Client: How does a nanobody grip a helical surface where exposed aromatic and aliphatic side chains lie beside acidic ones? The target is a Streptomyces SAV-6107-like HEPN domain-containing protein.

Target sequence: MITTQSHRRLNRAQIRTDLCKAVDAYVLIPPIHETARLIARLTRHLTGLIRLTERQAAACAPESVDRWMRLASLERARVALGKRPEPDAEGAADHALTLYWALFELIDYLRDPT

Starting nanobody: EVQLVESGGGLVQPGGSLTLSCAASGFIFDEDVNAWYRQAPGKKRELVAYINFDGYTKYMDSVKGRFTISRDNAKNSVYLQMNSLRAEDTAVYYCAKIPANRYYIGGRRKTYWGQGTLVTVSS

Predicted complex (target, then binder):
């Protein structure tokens, strides 16, 4: 079953759209409130991909390359979530890019139903 | 360090075309954003177009459909094809390289600028 809120949170197309908007924010440095709304969406996406990637890592064989790659990606994603950007438009734009790279790394673990 | 050199500016009639080039040299990372900005007399420098490392592009509304940004990574060069030029396109055009790689330490970005090339659109 699909069409739920949780499916939309992990929708690959929506995540890619917001990744493009993160690059826009980094280049254009729009007013902070606009970027703050984008950051909230990026953070929601990243939290969802972290949960998915954690489940995948738990299903990987112990000491496999696939498991270690996922654990390394997860560590970098958690660092990105924990950063405290400067409270101005440029700081928000920089943080959008930080979240961009974390999402860019994890998005390939996502698989949409067809 | 990165050095950027623009070329291809000049005088052109309305409706004409020009191709601007930007050659990069020095220590270059492949995950940067490449952009063209312009500055008309008495106005602020404004973004014209950018292209990121994966080919995503963005254009200001007034140039969409007329201008095309492209990149040749083998030549460390970025291009701006400008068609259907108008008098309001008259400006000094600057290429820029905006660090965006994943090793970037957040909270401080540094944009590298070229020296600019003049485009004049006049009858």
């Amino acid at each position: 079953m699909i069409t739920t809120q949780s499916h939309r949170r992990l929708n690959r197309a929506q995540i890619r759209t917001d990744l493009c908007k993160a690059v826009d924010a980094y280049v254009l440095i729009p007013p902070i409130h606009e970027t703050a709304r984008l950051i909230a969406r990026l953070t929601r996406h990243l939290t969802g991909l972290i949960r998915l990637t954690e489940r995948q890592a738990a299903a990987c064989a112990p000491e496999s390359v696939d498991r270690w790659m996922r654990l390394a990606s997860l560590e970098r994603a958690r660092v990105a979530l924990g950063k405290r950007p400067e409270p101005d438009a440029e700081g928000a734009a920089d943080h959008a890019l930080t979240l961009y790279w974390a999402l860019f790394e994890l998005i390939d673990y996502l698989r949409d139903p067809t | 360090e990165v050095q950027l050199v623009e070329s291809g500016g000049g005088l052109v009639q309305p409706g004409g075309s020009l191709t601007l080039s930007c050659a990069a040299s020095g220590f270059i990372f492949d995950e940067d954003v490449n952009a063209w900005y312009r500055q008309a007399p008495g106005k602020k420098r404004e973004l014209v177009a950018y292209i990121n490392f994966d080919g995503y592009t963005k254009y200001m509304d007034s140039v969409k459909g007329r201008f095309t940004i492209s990149r040749d990574n083998a030549k460390n060069s970025v291009y701006l094809q400008m068609n259907s030029l108008r008098a309001e396109d008259t400006a000094v055009y600057y290429c820029a390289k905006i660090p965006a790689n994943r090793y970037y330490i957040g909270g401080r970005r540094k944009t590298y600028w070229g020296q600019g090339t003049l485009v004049t659109v006049s009858s």

Consultant: It has to cover the greasy patches while leaving the charges water or a polar partner. Every structure and outcome here is a prediction, with no binding measurement behind it. Numbering runs sequentially along each chain, without an antibody scheme. Each variant is compared with the parent, the best design so far.

Client: The first changes are F53→Y, Y56→R and K58→D in CDR2, and G107→R in CDR3. Binder F53 lies against target Y100, W101 and F104, binder Y56 and K58 both engage target D24, and G107 has no steady partner.

Consultant: By the score, this variant is far inferior. The pose shifts, with binder R56 pairing with target D108 and binder D58 with target R16. Placing an acid beside target D24 probably disfavors the original arrangement.

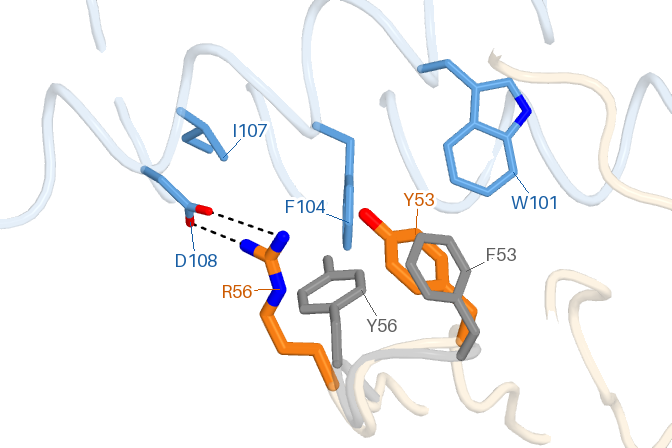
Y56→R and F53→Y near target W101, F104 and D108, with old side chains gray, new ones orange and target residues blue. Only one of the repeated predictions is pictured each time, with dashes for its possible hydrogen bonds; some don't hold up in repeat predictions, and the text doesn't count them.

Client: What about P99→T and Y104→W in CDR3? The proline's backbone hydrogen-bonds to target Y26, and the tyrosine rests on target D94.

Consultant: That pair is superior and becomes the parent. Binder T99 keeps the backbone bond and W104 finds no steady partner, so the contacts don't explain the gain.

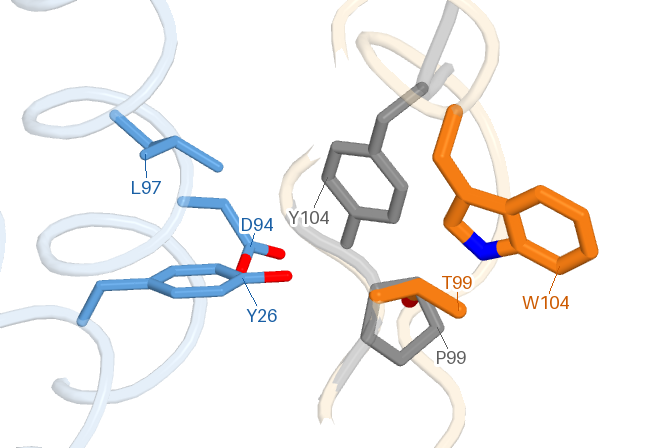
P99→T and Y104→W with target Y26, D94 and L97.

Client: Next come E31→F in CDR1, Y50→E in CDR2, and A100→M and R109→F in CDR3. On the target, the glutamate touches W101, the tyrosine bonds to D24, and the alanine and arginine meet Y26.

Consultant: The result is far inferior, and no reliable pose emerges. Repulsion between binder E50 and target D24 is one plausible cause.

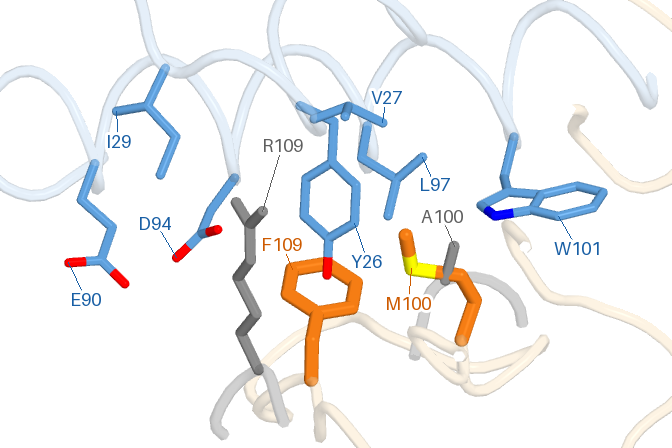
R109→F and A100→M overlaid on the parent's pose, near target Y26, I29, L97 and W101.

Client: And Y50→Q, F53→R, Y56→I and N101→D? Both tyrosines hydrogen-bond to target D24, the phenylalanine covers the target's aromatic cluster, and the CDR3 asparagine grazes target W101.

Consultant: Far inferior by the score, with no trustworthy placement. Stripping these aromatic rings from CDR2 likely costs both packing and hydrogen bonding.

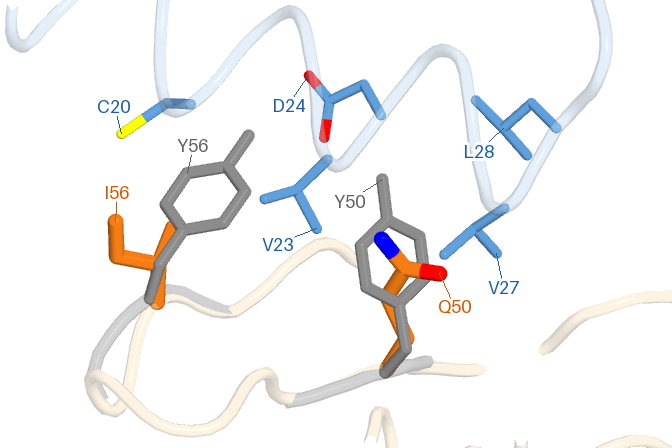
Y50→Q and Y56→I overlaid on the parent's pose, near target C20, V23, D24 and V27.

Client: Consider Y50→R, R102→H and I105→L. The tyrosine contacts target V23, D24 and V27, while both CDR3 residues touch target W101.

Consultant: It is far inferior. Binder R50 forms a salt bridge to target D24 and H102 stays on target W101, but L105 loses contact. Binder Y56 also loses its bond to D24 and F53 leaves target F104, suggesting that the new bridge cannot repay a disturbed CDR2.

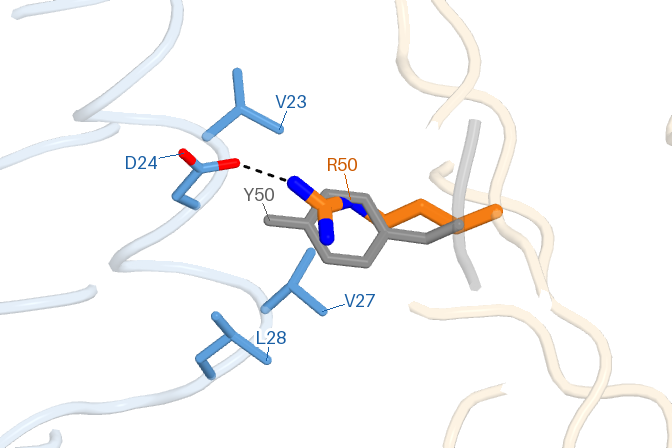
Y50→R beside target V23, D24, V27 and L28.

Client: How do E31→L, N52→A and A100→M fare? The glutamate touches target W101, and the CDR2 asparagine bonds to target Y100. The alanine sits against target Y26 and L97, its backbone bonded to W101.

Consultant: The score rates them superior, and all carry forward. Binder M100 keeps the alanine's contacts and also packs against target Y100 and W101. Binder L31 stays on W101, while A52 only brushes target V23. Flexible methionine plausibly fills the space among the aromatic rings, though its contribution isn't isolated.

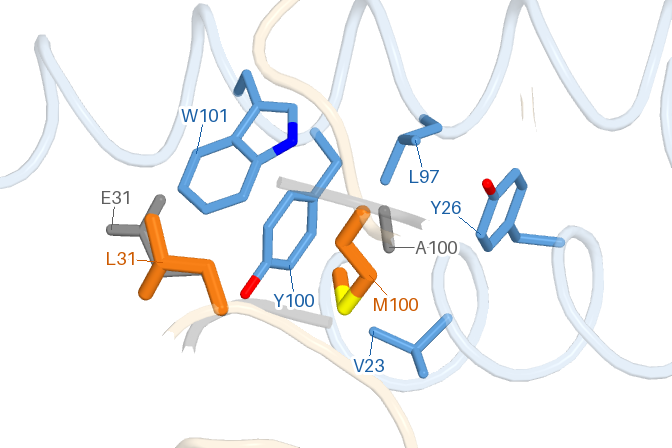
A100→M and E31→L among target Y26, L97, Y100 and W101.

Client: Now F53→M, Y56→G and Y103→F. Binder F53 covers the aromatic cluster, and Y56 meets target C20, V23 and D24. In CDR3, Y103 bonds to target R76's backbone and nestles among target A80, K83, T98, W101 and A102.

Consultant: This one is far inferior and has no dependable pose. Glycine removes a whole side chain facing target D24, which may matter, but the changes can't be separated.

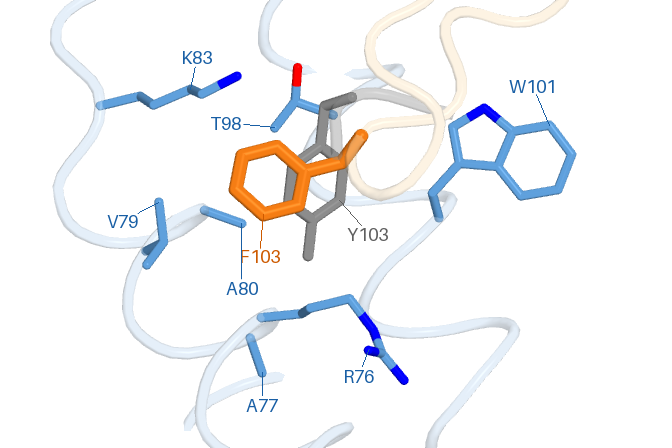
Y103→F with target R76, A80, K83, T98 and W101.

Client: Suppose L31→E, T99→P and W104→Y restore the starting residues. The leucine touches target W101, the threonine bonds to target Y26, and the tryptophan now lies against target R76 and W101.

Consultant: The reversal is inferior by the score. Binder E31 and P99 keep those contacts, but Y104 has no steady partner and Y103 loses target R76. The larger tryptophan may help seat the loop.

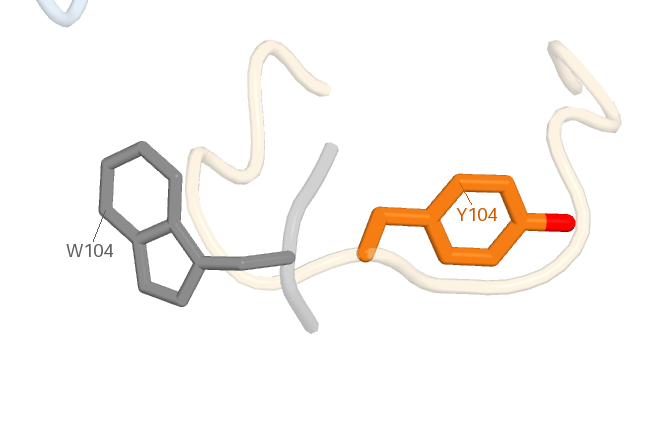
W104→Y, with no target residue near enough to draw.

Client: What of L31→D, K58→T and W104→Y? The leucine and tryptophan both touch target W101, and the lysine forms a salt bridge with target D24.

Consultant: That combination is far inferior. Binder D31 still touches target W101 and T58 hydrogen-bonds to target D24, but Y104 disengages and Y103 again loses its bond to target R76. An acid against the target's indole ring may compound the loss of the binder's tryptophan.

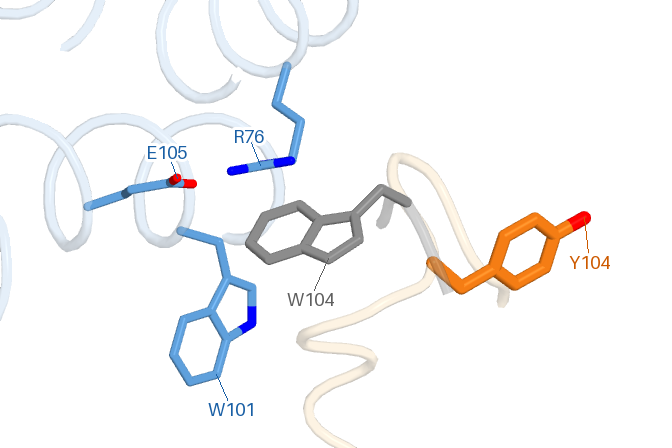
W104→Y with target R76, W101 and E105.

Client: Take V33→I, D54→E, Y56→N and Y103→T. The CDR1 valine touches target V27, the aspartate grazes target Y100, and the tyrosines bond to target D24 and R76 respectively.

Consultant: The score puts it far below the parent. Binder I33 adds target Y26, but E54 has no steady contact, and N56 and T103 scarcely reach the surface. These short polar residues probably cannot replace the rings' packing.

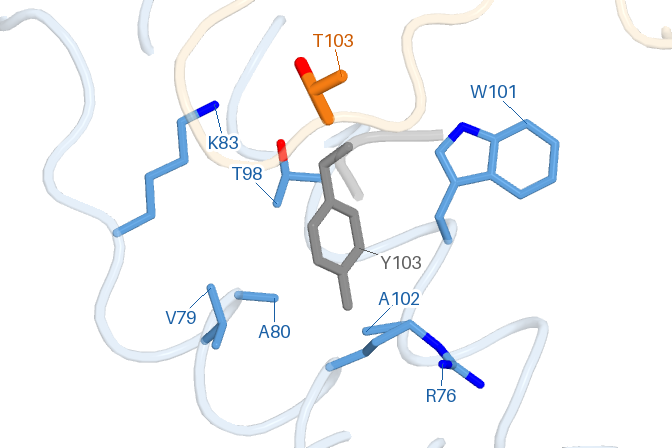
Y103→T near target R76, K83, T98 and W101.

Client: And T99→M with Y103→N? The threonine's backbone bonds to target Y26, and the tyrosine spans the patch around target R76 and W101.

Consultant: Inferior by the score. Binder M99 keeps the backbone bond, while N103 has no lasting contact. A small amide seems poorly suited to that patch, although the methionine could contribute.

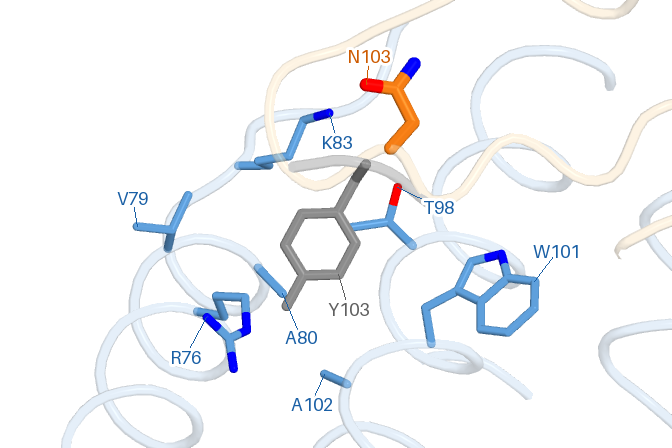
Y103→N near target R76, A80, T98 and W101.

Client: Then N34→S, D54→T, K58→N and N101→P. Binder N34 has no steady partner, D54 skims target Y100, K58 pairs with target D24, and N101's backbone bonds to target W101.

Consultant: This variant is superior and is the new parent. Binder P101 keeps the backbone bond and adds packing on target L97, while N58 hydrogen-bonds to target D24, so that salt bridge appears dispensable. Binder S34 and T54 touch little or nothing. Proline may stiffen CDR3 in a useful shape, but no single change can claim the gain.

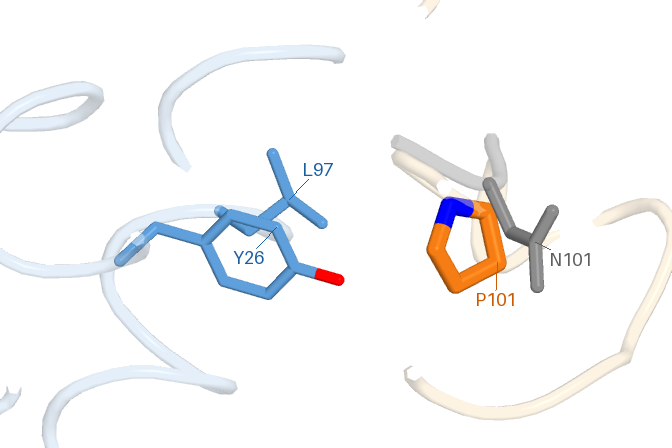
N101→P beside target Y26 and L97.

Client: What happens with T54→A and M100→W? The threonine brushes target Y100 and F104, and the methionine sits among target Y26, L97, Y100 and W101.

Consultant: They are far inferior together. Binder A54 loses contact, W100 misses target Y100, and neither it nor binder P101 bonds to target W101. The rigid indole probably displaces the loop backbone.

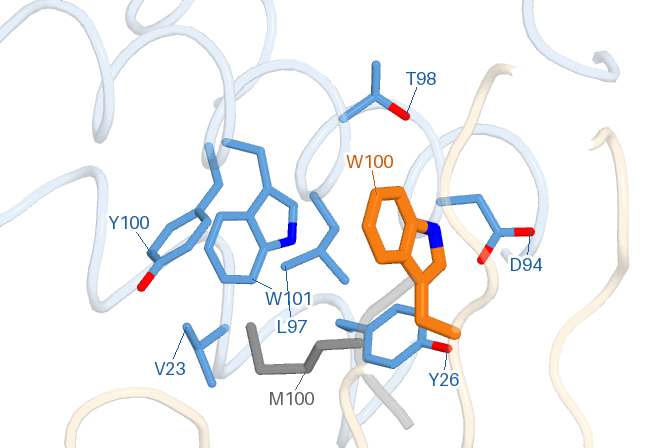
M100→W among target Y26, L97, Y100 and W101.

Client: How about Y103→P and I105→E? The tyrosine holds its broad patch around target R76, and the isoleucine now has no steady contact.

Consultant: The score is about level, and the parent stays. Binder P103 touches only target T98 and W101, and E105 remains free. The contacts don't explain this tolerance, though proline's rigidity might offset the lost packing.

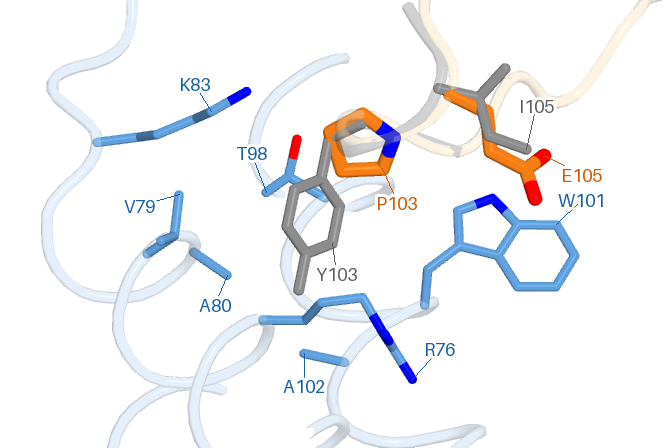
Y103→P and I105→E with target R76, K83, T98 and W101.

Client: Next are L31→F, Y50→F, T54→V and M100→P. The leucine touches target W101, the tyrosine bonds to target D24, the threonine skims target F104, and the methionine's backbone bonds to target W101.

Consultant: By the score, far inferior. Binder F31 and V54 pack against target W101 and F104 respectively, but F50 and P100 lose those hydrogen bonds. Phenylalanine lacks the hydroxyl and proline constrains the backbone, which may outweigh any added greasy contact.

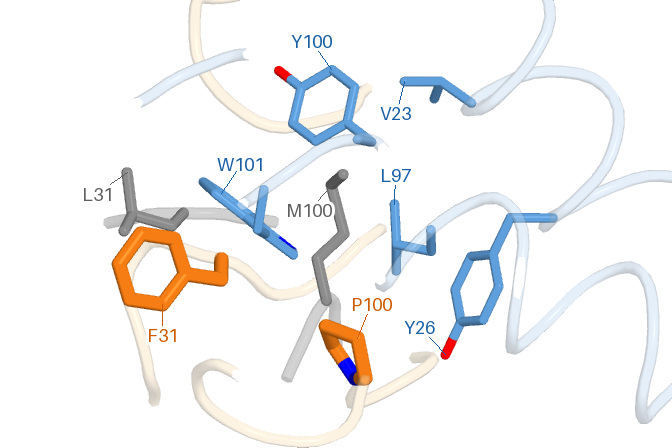
M100→P and L31→F near target Y26, L97, Y100 and W101.

Client: And R102→I with W104→V? The arginine lies on target W101, and the tryptophan on target R76, W101 and E105.

Consultant: The pair is far inferior. Binder I102 still touches target W101, but V104 disengages, and binder M100 and Y103 lose their hydrogen bonds. Shorter, branched side chains may support this loop poorly.

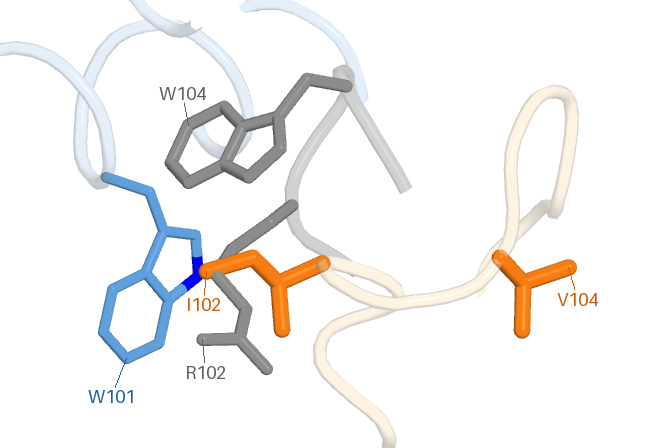
W104→V and R102→I with target W101.

Client: Which design is best overall?

Consultant: The last parent, which is far superior to the start by the score. It carries E31→L, N34→S, N52→A, D54→T, K58→N, P99→T, A100→M, N101→P and Y104→W.

Final sequence: EVQLVESGGGLVQPGGSLTLSCAASGFIFDLDVSAWYRQAPGKKRELVAYIAFTGYTNYMDSVKGRFTISRDNAKNSVYLQMNSLRAEDTAVYYCAKITMPRYWIGGRRKTYWGQGTLVTVSS

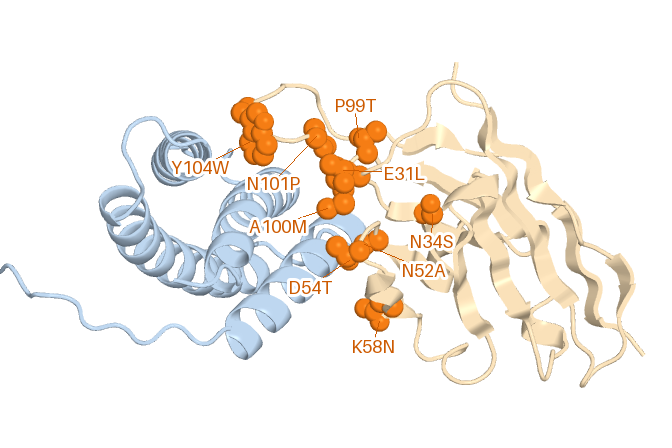
The final complex, with the target pale blue, the binder pale orange and side chains that differ from the start as orange spheres.

Client: So what does this target want from a binder?

Consultant: In CDR2, the predictions favor tyrosines at 50 and 56, which combine packing with hydrogen bonds to target D24, plus a hydrogen-bond donor at 58 and phenylalanine at 53 against the aromatic cluster. Around target W101, they favor binder leucine at 31, flexible methionine at 100, proline at 101 and tryptophan at 104, with CDR3's backbone bonds to target Y26 and W101 intact. Binder position 103 suits tyrosine and appears to tolerate proline.

They disfavor acids facing target D24, loss of the CDR2 rings, tryptophan or proline at binder 100, and small polar residues at 103. Because the changes come in groups, each of these preferences remains an inference.